Designing a minibinder against a Streptomyces DinB family protein

A tryptophan in a loop is the landmark of this site on a DinB family protein from Streptomyces. Beside it, helices present histidines, acidic side chains and a hydrophobic patch.

Target sequence: MVADALREYTAGWQRLLRAPELDDRRAGLPAWSPLESGCHVRDMCLLFHTRLDAILGESAIAPRISTEGDTLRRYQDEDPRQVAEELGRAAVTLARRLAAFTAEDWDRADPRLADPRLTVGFFTRHLLHDIAHDLAEAERDQ

The starting binder has 80 residues: MVEELYGRSWALIDKIRDLLKKARKAGFDELAEEVRKLLRKFKEIKLSRYSSFNFEEFKKEVKKAEKELEKLEKEFEKLK

Co-folded model of the target and the binder:
């Protein structure tokens, strides 16, 4: 269910990033383009593993991306076709992990936080909402 | 409470994008650049929250961005 939604949004993102008219739509756009949104989604998927590791007490493949202040300044220079590929791989890896979760996994709260409602399920639902929101924004910019 | 904060953050991004569009259409280039900087800064804040989360810190960042947006909206009305 959750993994299927992630795959669906990913397919939408890949279609957008691979569309021939993407370069034309970037011209004259706001500073935050569909390409930049796609890069942001890719990185959200990569960084989310760090959250899951902390909650589940596991060692997982950690993403190698900077979280310091200049991470986003290079998004506009990335290749849309490469971004579509990287986003696809990041999402598939995350979807496989989510699909393996038990009911107990979904209900585990982040031990670093005081609110027991801040669970794997909570954070995953909000990640999906962010990805969907960003896709809708990018589609409006076309 | 946390769900409300996330909803506010999504609404905030929509409002910032709307102001950016208006400022560009009106030819207010300096204002548009300031609005663009706000959007980028807030997106960076949201990205960093996917690897860690502190509710009070995120709440403060949302409020700070809302205040900056209000300032920029007032500037737009002054120029309009």

All structures and outcomes here are computed, and none has been tested experimentally. The binder's first helix runs along target F122, H126 and H133, while its second passes that tryptophan, W32, on the way to target M44 and L47. Edits are always to the binder, and each candidate is compared with the baseline, the best design so far.

The first candidate is L20V+R24S+S52E. Binder L20 and R24 lie against target P30, R24 also hydrogen-bonds to the backbone of target G28, and S52 makes a backbone hydrogen bond with target R51. The modelled interface holds about level, so the baseline stays. V20 touches target P30 and A31, S24 only grazes the loop, and E52 keeps the backbone bond.

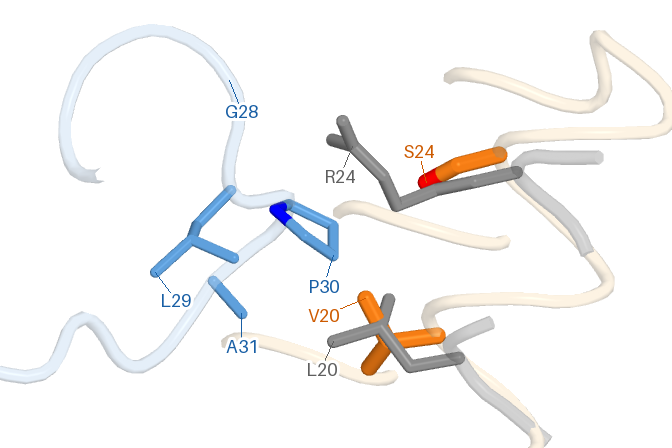
L20V and R24S by target G28 to A31, with old side chains gray, new ones orange and target residues blue. Only one of the repeated predictions is pictured each time, with dashes for its possible hydrogen bonds; the description keeps to bonds found in a majority of the models.

R17L+L20I+L47A alters both helices. Binder R17 bonds to the backbone of target W32 and pairs with target D141, L20 touches target P30, and L47 nestles among target H40, D43, M44 and L47. This candidate scores below the baseline. L17 and I20 settle on target A31, while A47 hardly reaches its neighbors. Lost packing and lost polar contacts could both contribute.

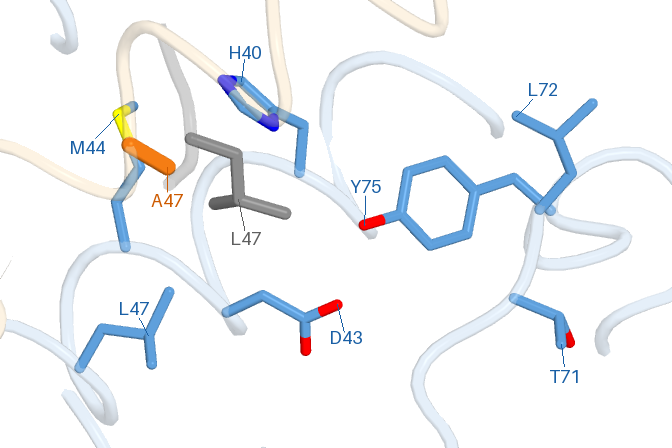
L47A with target H40, D43, M44 and L47.

In Y6L+R40M, the outgoing tyrosine rests on target F122 and H126, and the arginine on target R73. The modelled interface deteriorates. L6 keeps the same partners and M40 shifts to target L72. A leucine may cover the two target rings less well than tyrosine, though neither edit is tested alone.

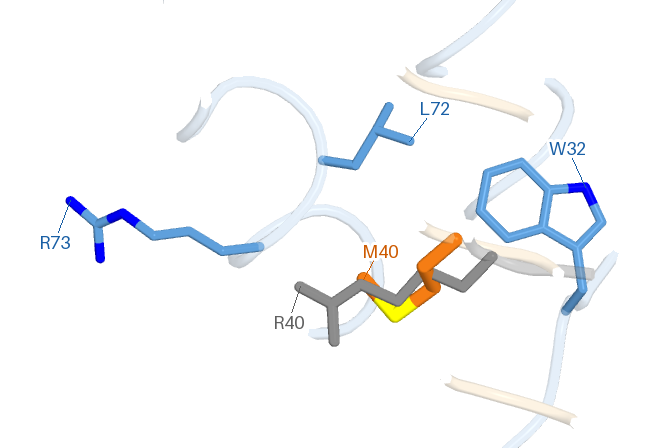
R40M near target W32, L72 and R73.

R40I+K43V+L47W replaces binder R40, by target R73, and L47, by target M44. It also removes K43, which lies against target W32 and H40 and forms a salt bridge with target D134. The candidate is expected to be a much weaker binder. The model finds no reliable placement for it, so crowding by tryptophan and loss of the salt bridge are only guesses at the cause.

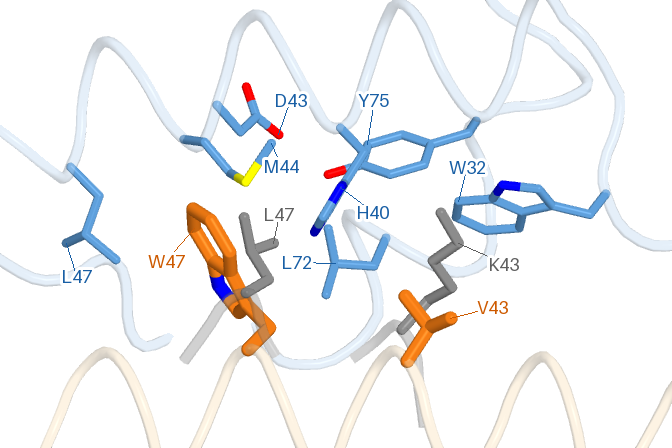
L47W and K43V with target W32, H40, D43, M44 and L47.

K43F changes only that lysine between target W32, H40 and D134. It is predicted to weaken binding. F43 keeps the contacts with target W32 and H40 but cannot pair with D134, which binder K46 picks up instead. Lysine probably suits this spot because its chain can lie along the rings while its charged tip reaches the acid.

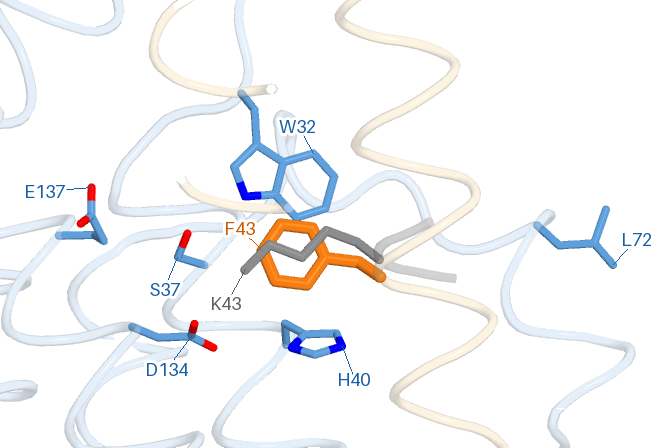
K43F with target W32, H40 and D134.

R17S+S52T exchanges the arginine that reaches target W32, E137 and D141, and the serine whose backbone bonds to target R51. The result scores below the baseline. S17 hydrogen-bonds to target E137 but leaves D141 behind, and T52 only brushes target R51. Either loss could matter.

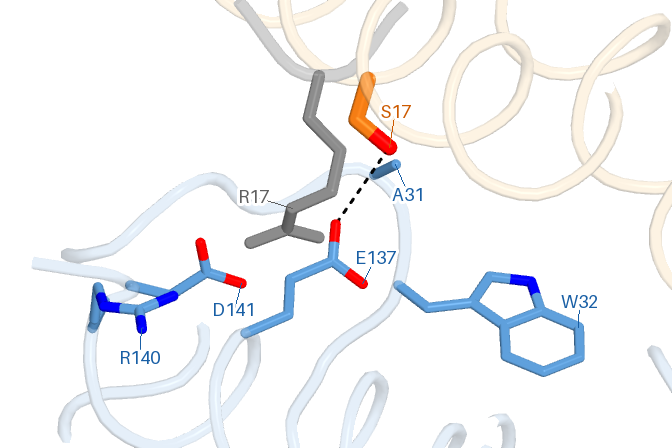
R17S with target W32, E137 and D141.

Next comes R40L+Y50V. Binder R40 touches target R73, while Y50 lies on target M44 and L127 and hydrogen-bonds to D130. The candidate scores about even and is not kept. L40 moves to target W32, and V50 meets target M44, L47 and F48, with a backbone bond to R51. Hydrophobic packing may make up for the tyrosine's hydrogen bond.

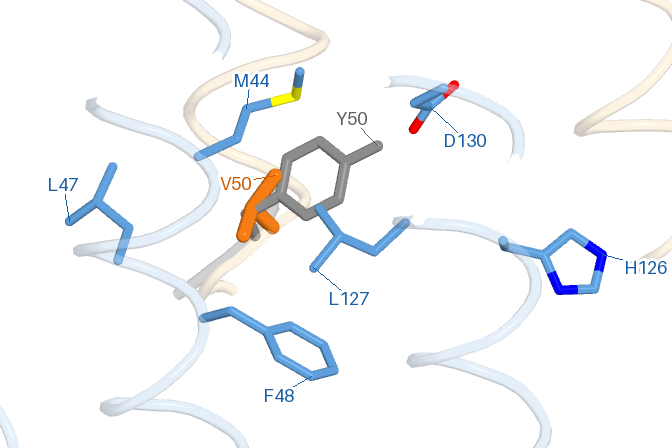
Y50V with target M44, L47, F48 and D130.

L47T puts a small polar residue in place of the leucine among target H40, D43, M44 and L47. The modelled interface deteriorates. T47 hydrogen-bonds to target H40 but loses the other partners, and binder K43 loses its salt bridge. The new bond apparently does not repay the lost hydrophobic contact.

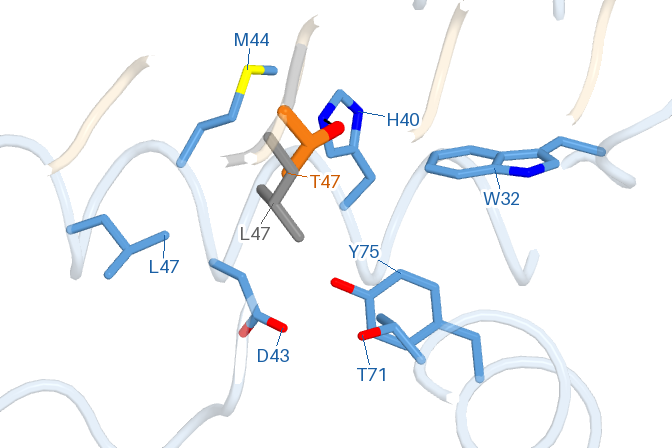
L47T with target H40, D43, M44 and L47.

R36K+R49Q edits an arginine touching target A31 and another whose backbone bonds to target R51. The pair is predicted to strengthen binding and becomes the baseline. K36 lies against target P30 and A31, bonds to the A31 backbone and forms a salt bridge with target E36. Q49 keeps its backbone bond. The lysine's new contacts are a plausible explanation, though removing a positive charge near target R51 might also help.

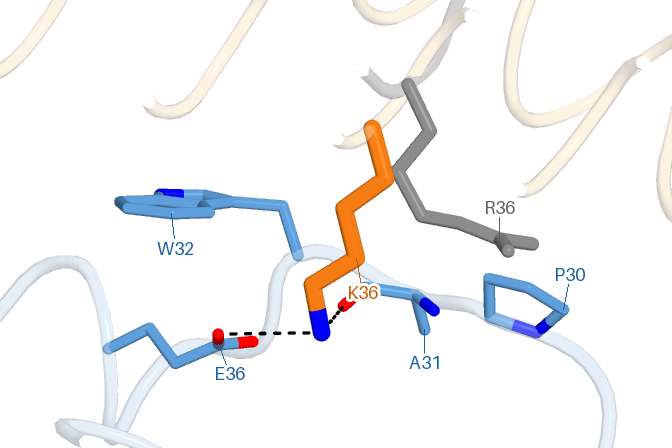
R36K with target P30, A31, W32 and E36.

K43F+Y50D removes the lysine paired with target D134 and the tyrosine now covering target M44, F48 and L127 and bonded to D130. It scores far below the baseline. F43 stays on target W32 and H40 without a salt bridge, and D50 scarcely engages the hydrophobic patch. K43F was already unfavorable alone, and a carboxylate beside nonpolar residues likely adds to the cost.

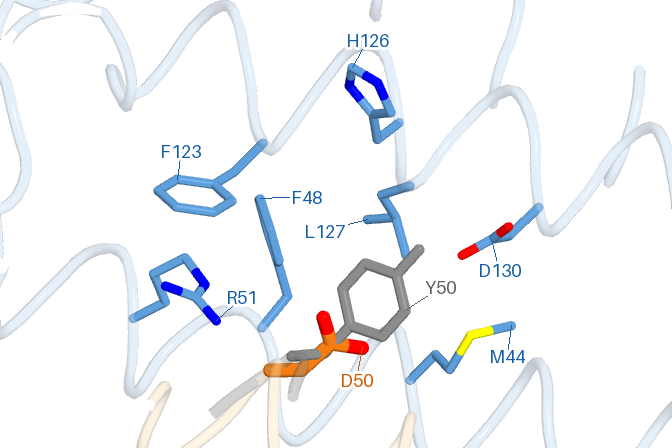
Y50D with target M44, F48, R51, L127 and D130.

R24Y+L39A works along the tryptophan's loop. In this baseline, binder R24 touches target L29 and A31 and bonds to the P30 backbone, while L39 leans on target W32. A weaker binder is expected. Y24 retains only target L29, A39 still meets W32 and adds a backbone bond, and binder K36 lets go of target A31. A looser hold on the loop may be responsible.

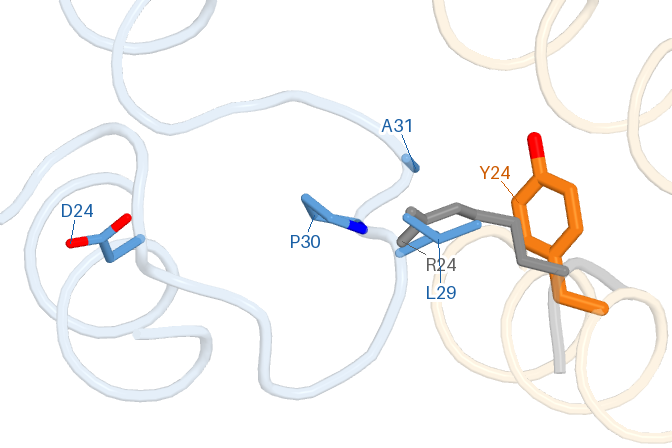
R24Y with target L29, P30 and A31.

Y50I is a single edit to the tyrosine on target M44, F48 and L127, whose hydroxyl can bond to D130. The modelled interface improves, and the edit joins the baseline. I50 sits against target M44, L47 and F48 and makes a backbone bond to R51. The patch seems to prefer a branched hydrophobic side chain to the tyrosine and its hydrogen bond. Valine, which makes the same contacts, may have been a little small, although it came with another edit.

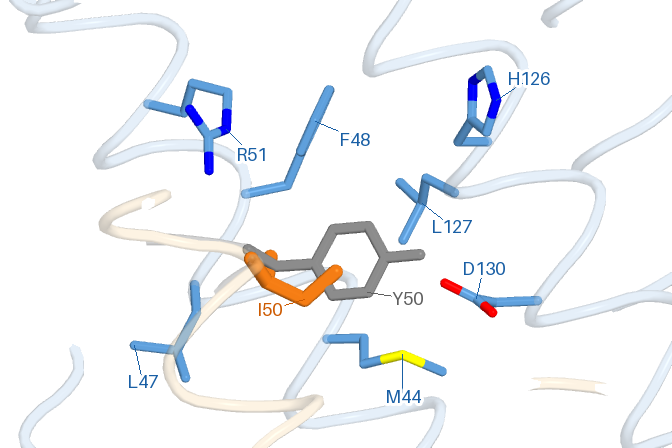
Y50I with target M44, L47, F48 and R51.

In K21R+R40Y+F53G, binder K21 starts out paired with target D141, R40 against target W32, L72 and the like-charged R73, and F53 on target L113, L118 and F123. Predicted binding is essentially unchanged, and the baseline stands. R21 barely reaches target D141, Y40 keeps its neighbors and bonds to target E36, and G53 trades side-chain packing for a backbone bond to target R51. Gains and losses may cancel.

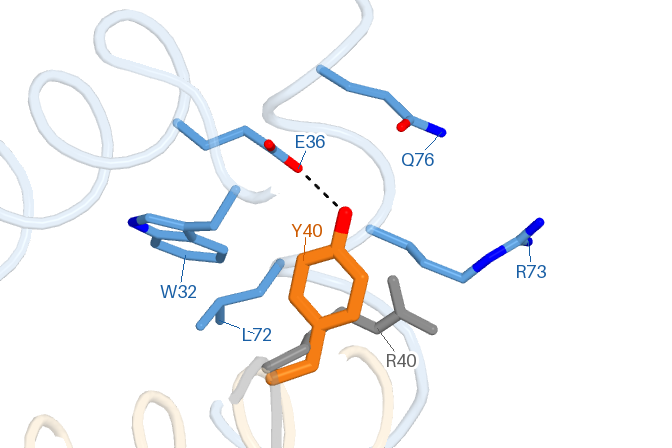
R40Y with target W32, E36, L72 and R73.

R17M+K21R+F53G repeats two of those edits. Binder R17 touches target E137 and shares D141 with K21, while F53 covers target L113, L118 and F123. This combination scores above the baseline and replaces it. M17 makes only light contact, but R21 now pairs with both target E137 and D141, despite nearby R140. G53 does little directly, and binder F55 takes over target L113 and L118. Removing R17 may free the acids for R21, which would fit the poorer results of L17 and S17 without it, but no edit is isolated.

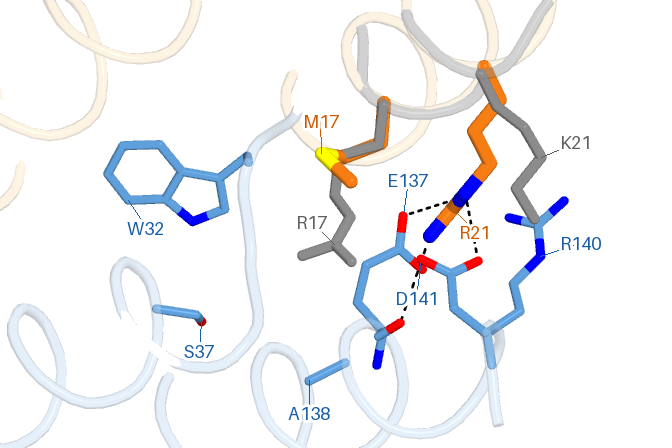
R17M and K21R with target W32, E137, R140 and D141.

W10Y swaps the ring that lies on target H126, H129 and D130 and hydrogen-bonds to D130. The modelled interface is about as good as before, and W10 stays. Y10 keeps both target histidines and bonds to H126 instead, suggesting that either polar aromatic can serve.

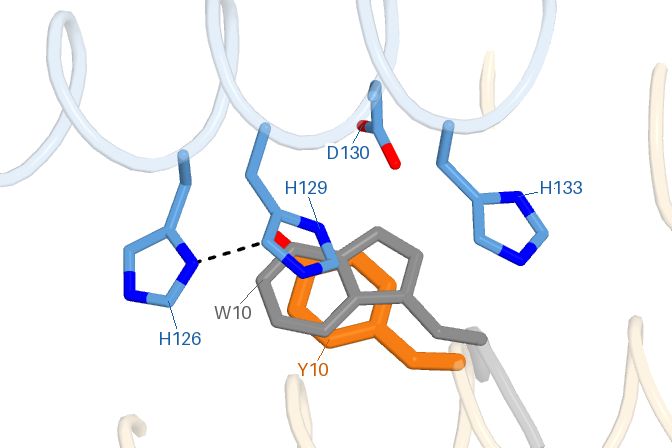
W10Y with target H126, H129 and D130.

D14E+L39A+E44D involves binder D14, bonded to target H133, L39, on target W32, and E44, bonded to the backbone of target T71 and L72. Together the edits are predicted to weaken binding. E14 has no lasting contact, A39 remains on target W32, and D44 only skims the loop. Acids of the same charge but different length apparently miss the original hydrogen bonds, though L39A may share the blame.

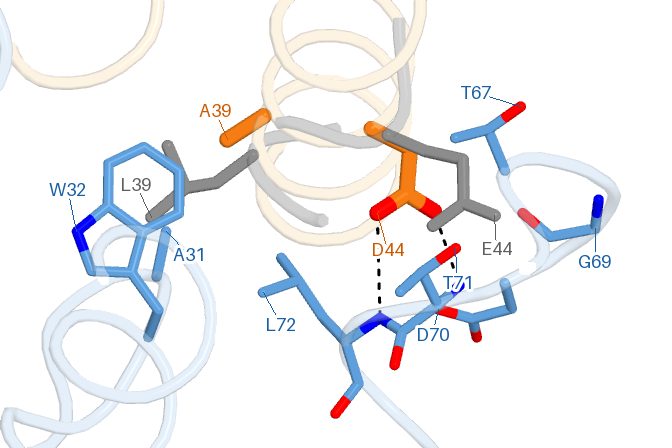
E44D and L39A with target W32, D70, T71 and L72.

K37E reverses the charge of a binder residue with no consistent target partner. It scores level with the baseline and is not carried forward. E37 does gain a salt bridge with target R73, but such a pair may be worth little if it stays exposed to water.

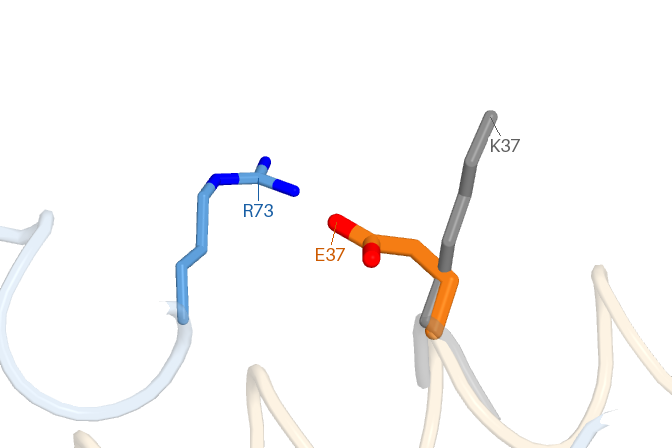
K37E with target R73.

M17T+E33D+L47F changes binder M17, lightly touching target W32 and E137, E33, grazing target P30, and L47, seated on target D43, M44 and L47. The modelled interface deteriorates sharply. T17 barely meets target E137, D33 has no steady partner, and binder R24 slips off target P30 and A31. F47 adds target H40 and T67, so its contacts alone do not explain the drop. The ring may be too bulky, as tryptophan may have been.

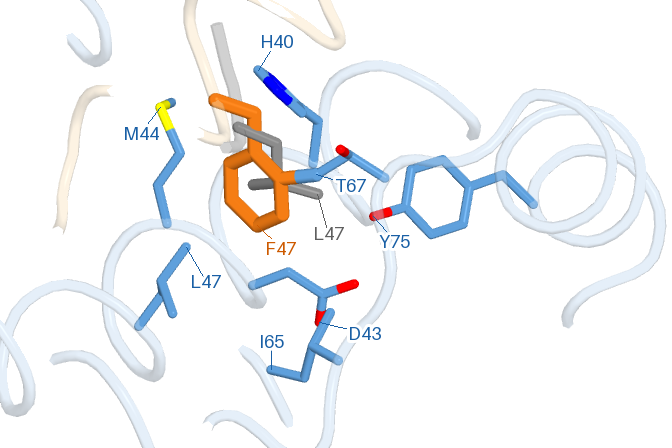
L47F with target H40, D43, M44, L47 and T67.

The best design overall carries R17M+K21R+R36K+R49Q+Y50I+F53G. It scores far above the start, with a confidently predicted interface.

Final sequence: MVEELYGRSWALIDKIMDLLRKARKAGFDELAEEVKKLLRKFKEIKLSQISSGNFEEFKKEVKKAEKELEKLEKEFEKLK

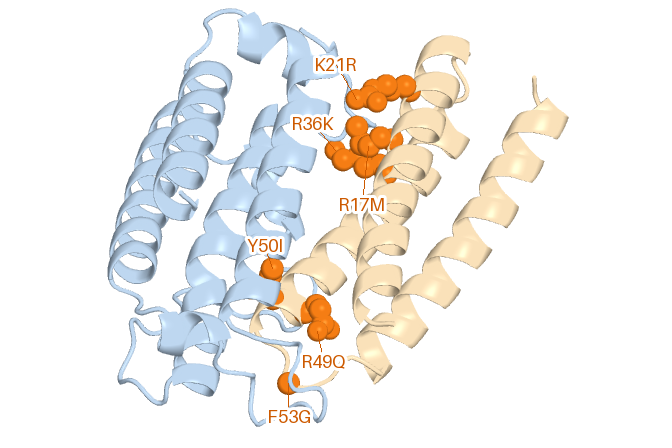
The final complex, with the target pale blue, the binder pale orange and side chains that differ from the start as orange spheres.

The predictions favor medium-sized aliphatic side chains on the target's M44, L47 and F48 patch, with leucine at binder position 47 and isoleucine at 50. They favor lysine at 43, lying along target W32 and reaching D134. Lysine at 36 for target E36 and arginine at 21 for target E137 and D141 also look useful, though both arrived with other edits. Aromatics at binder 6, 10 and 55 cover the target's F122, H126 and L113 region, with tryptophan or tyrosine acceptable at 10. Binder D14, R24, L39 and E44 are reasonable to keep, on evidence from combined edits only.

The predictions argue against smaller, polar or aromatic replacements at binder 47, phenylalanine at 43 and, probably, an acid at 50. They also give little reason to chase an extra hydrogen bond or salt bridge, especially at the expense of hydrophobic packing.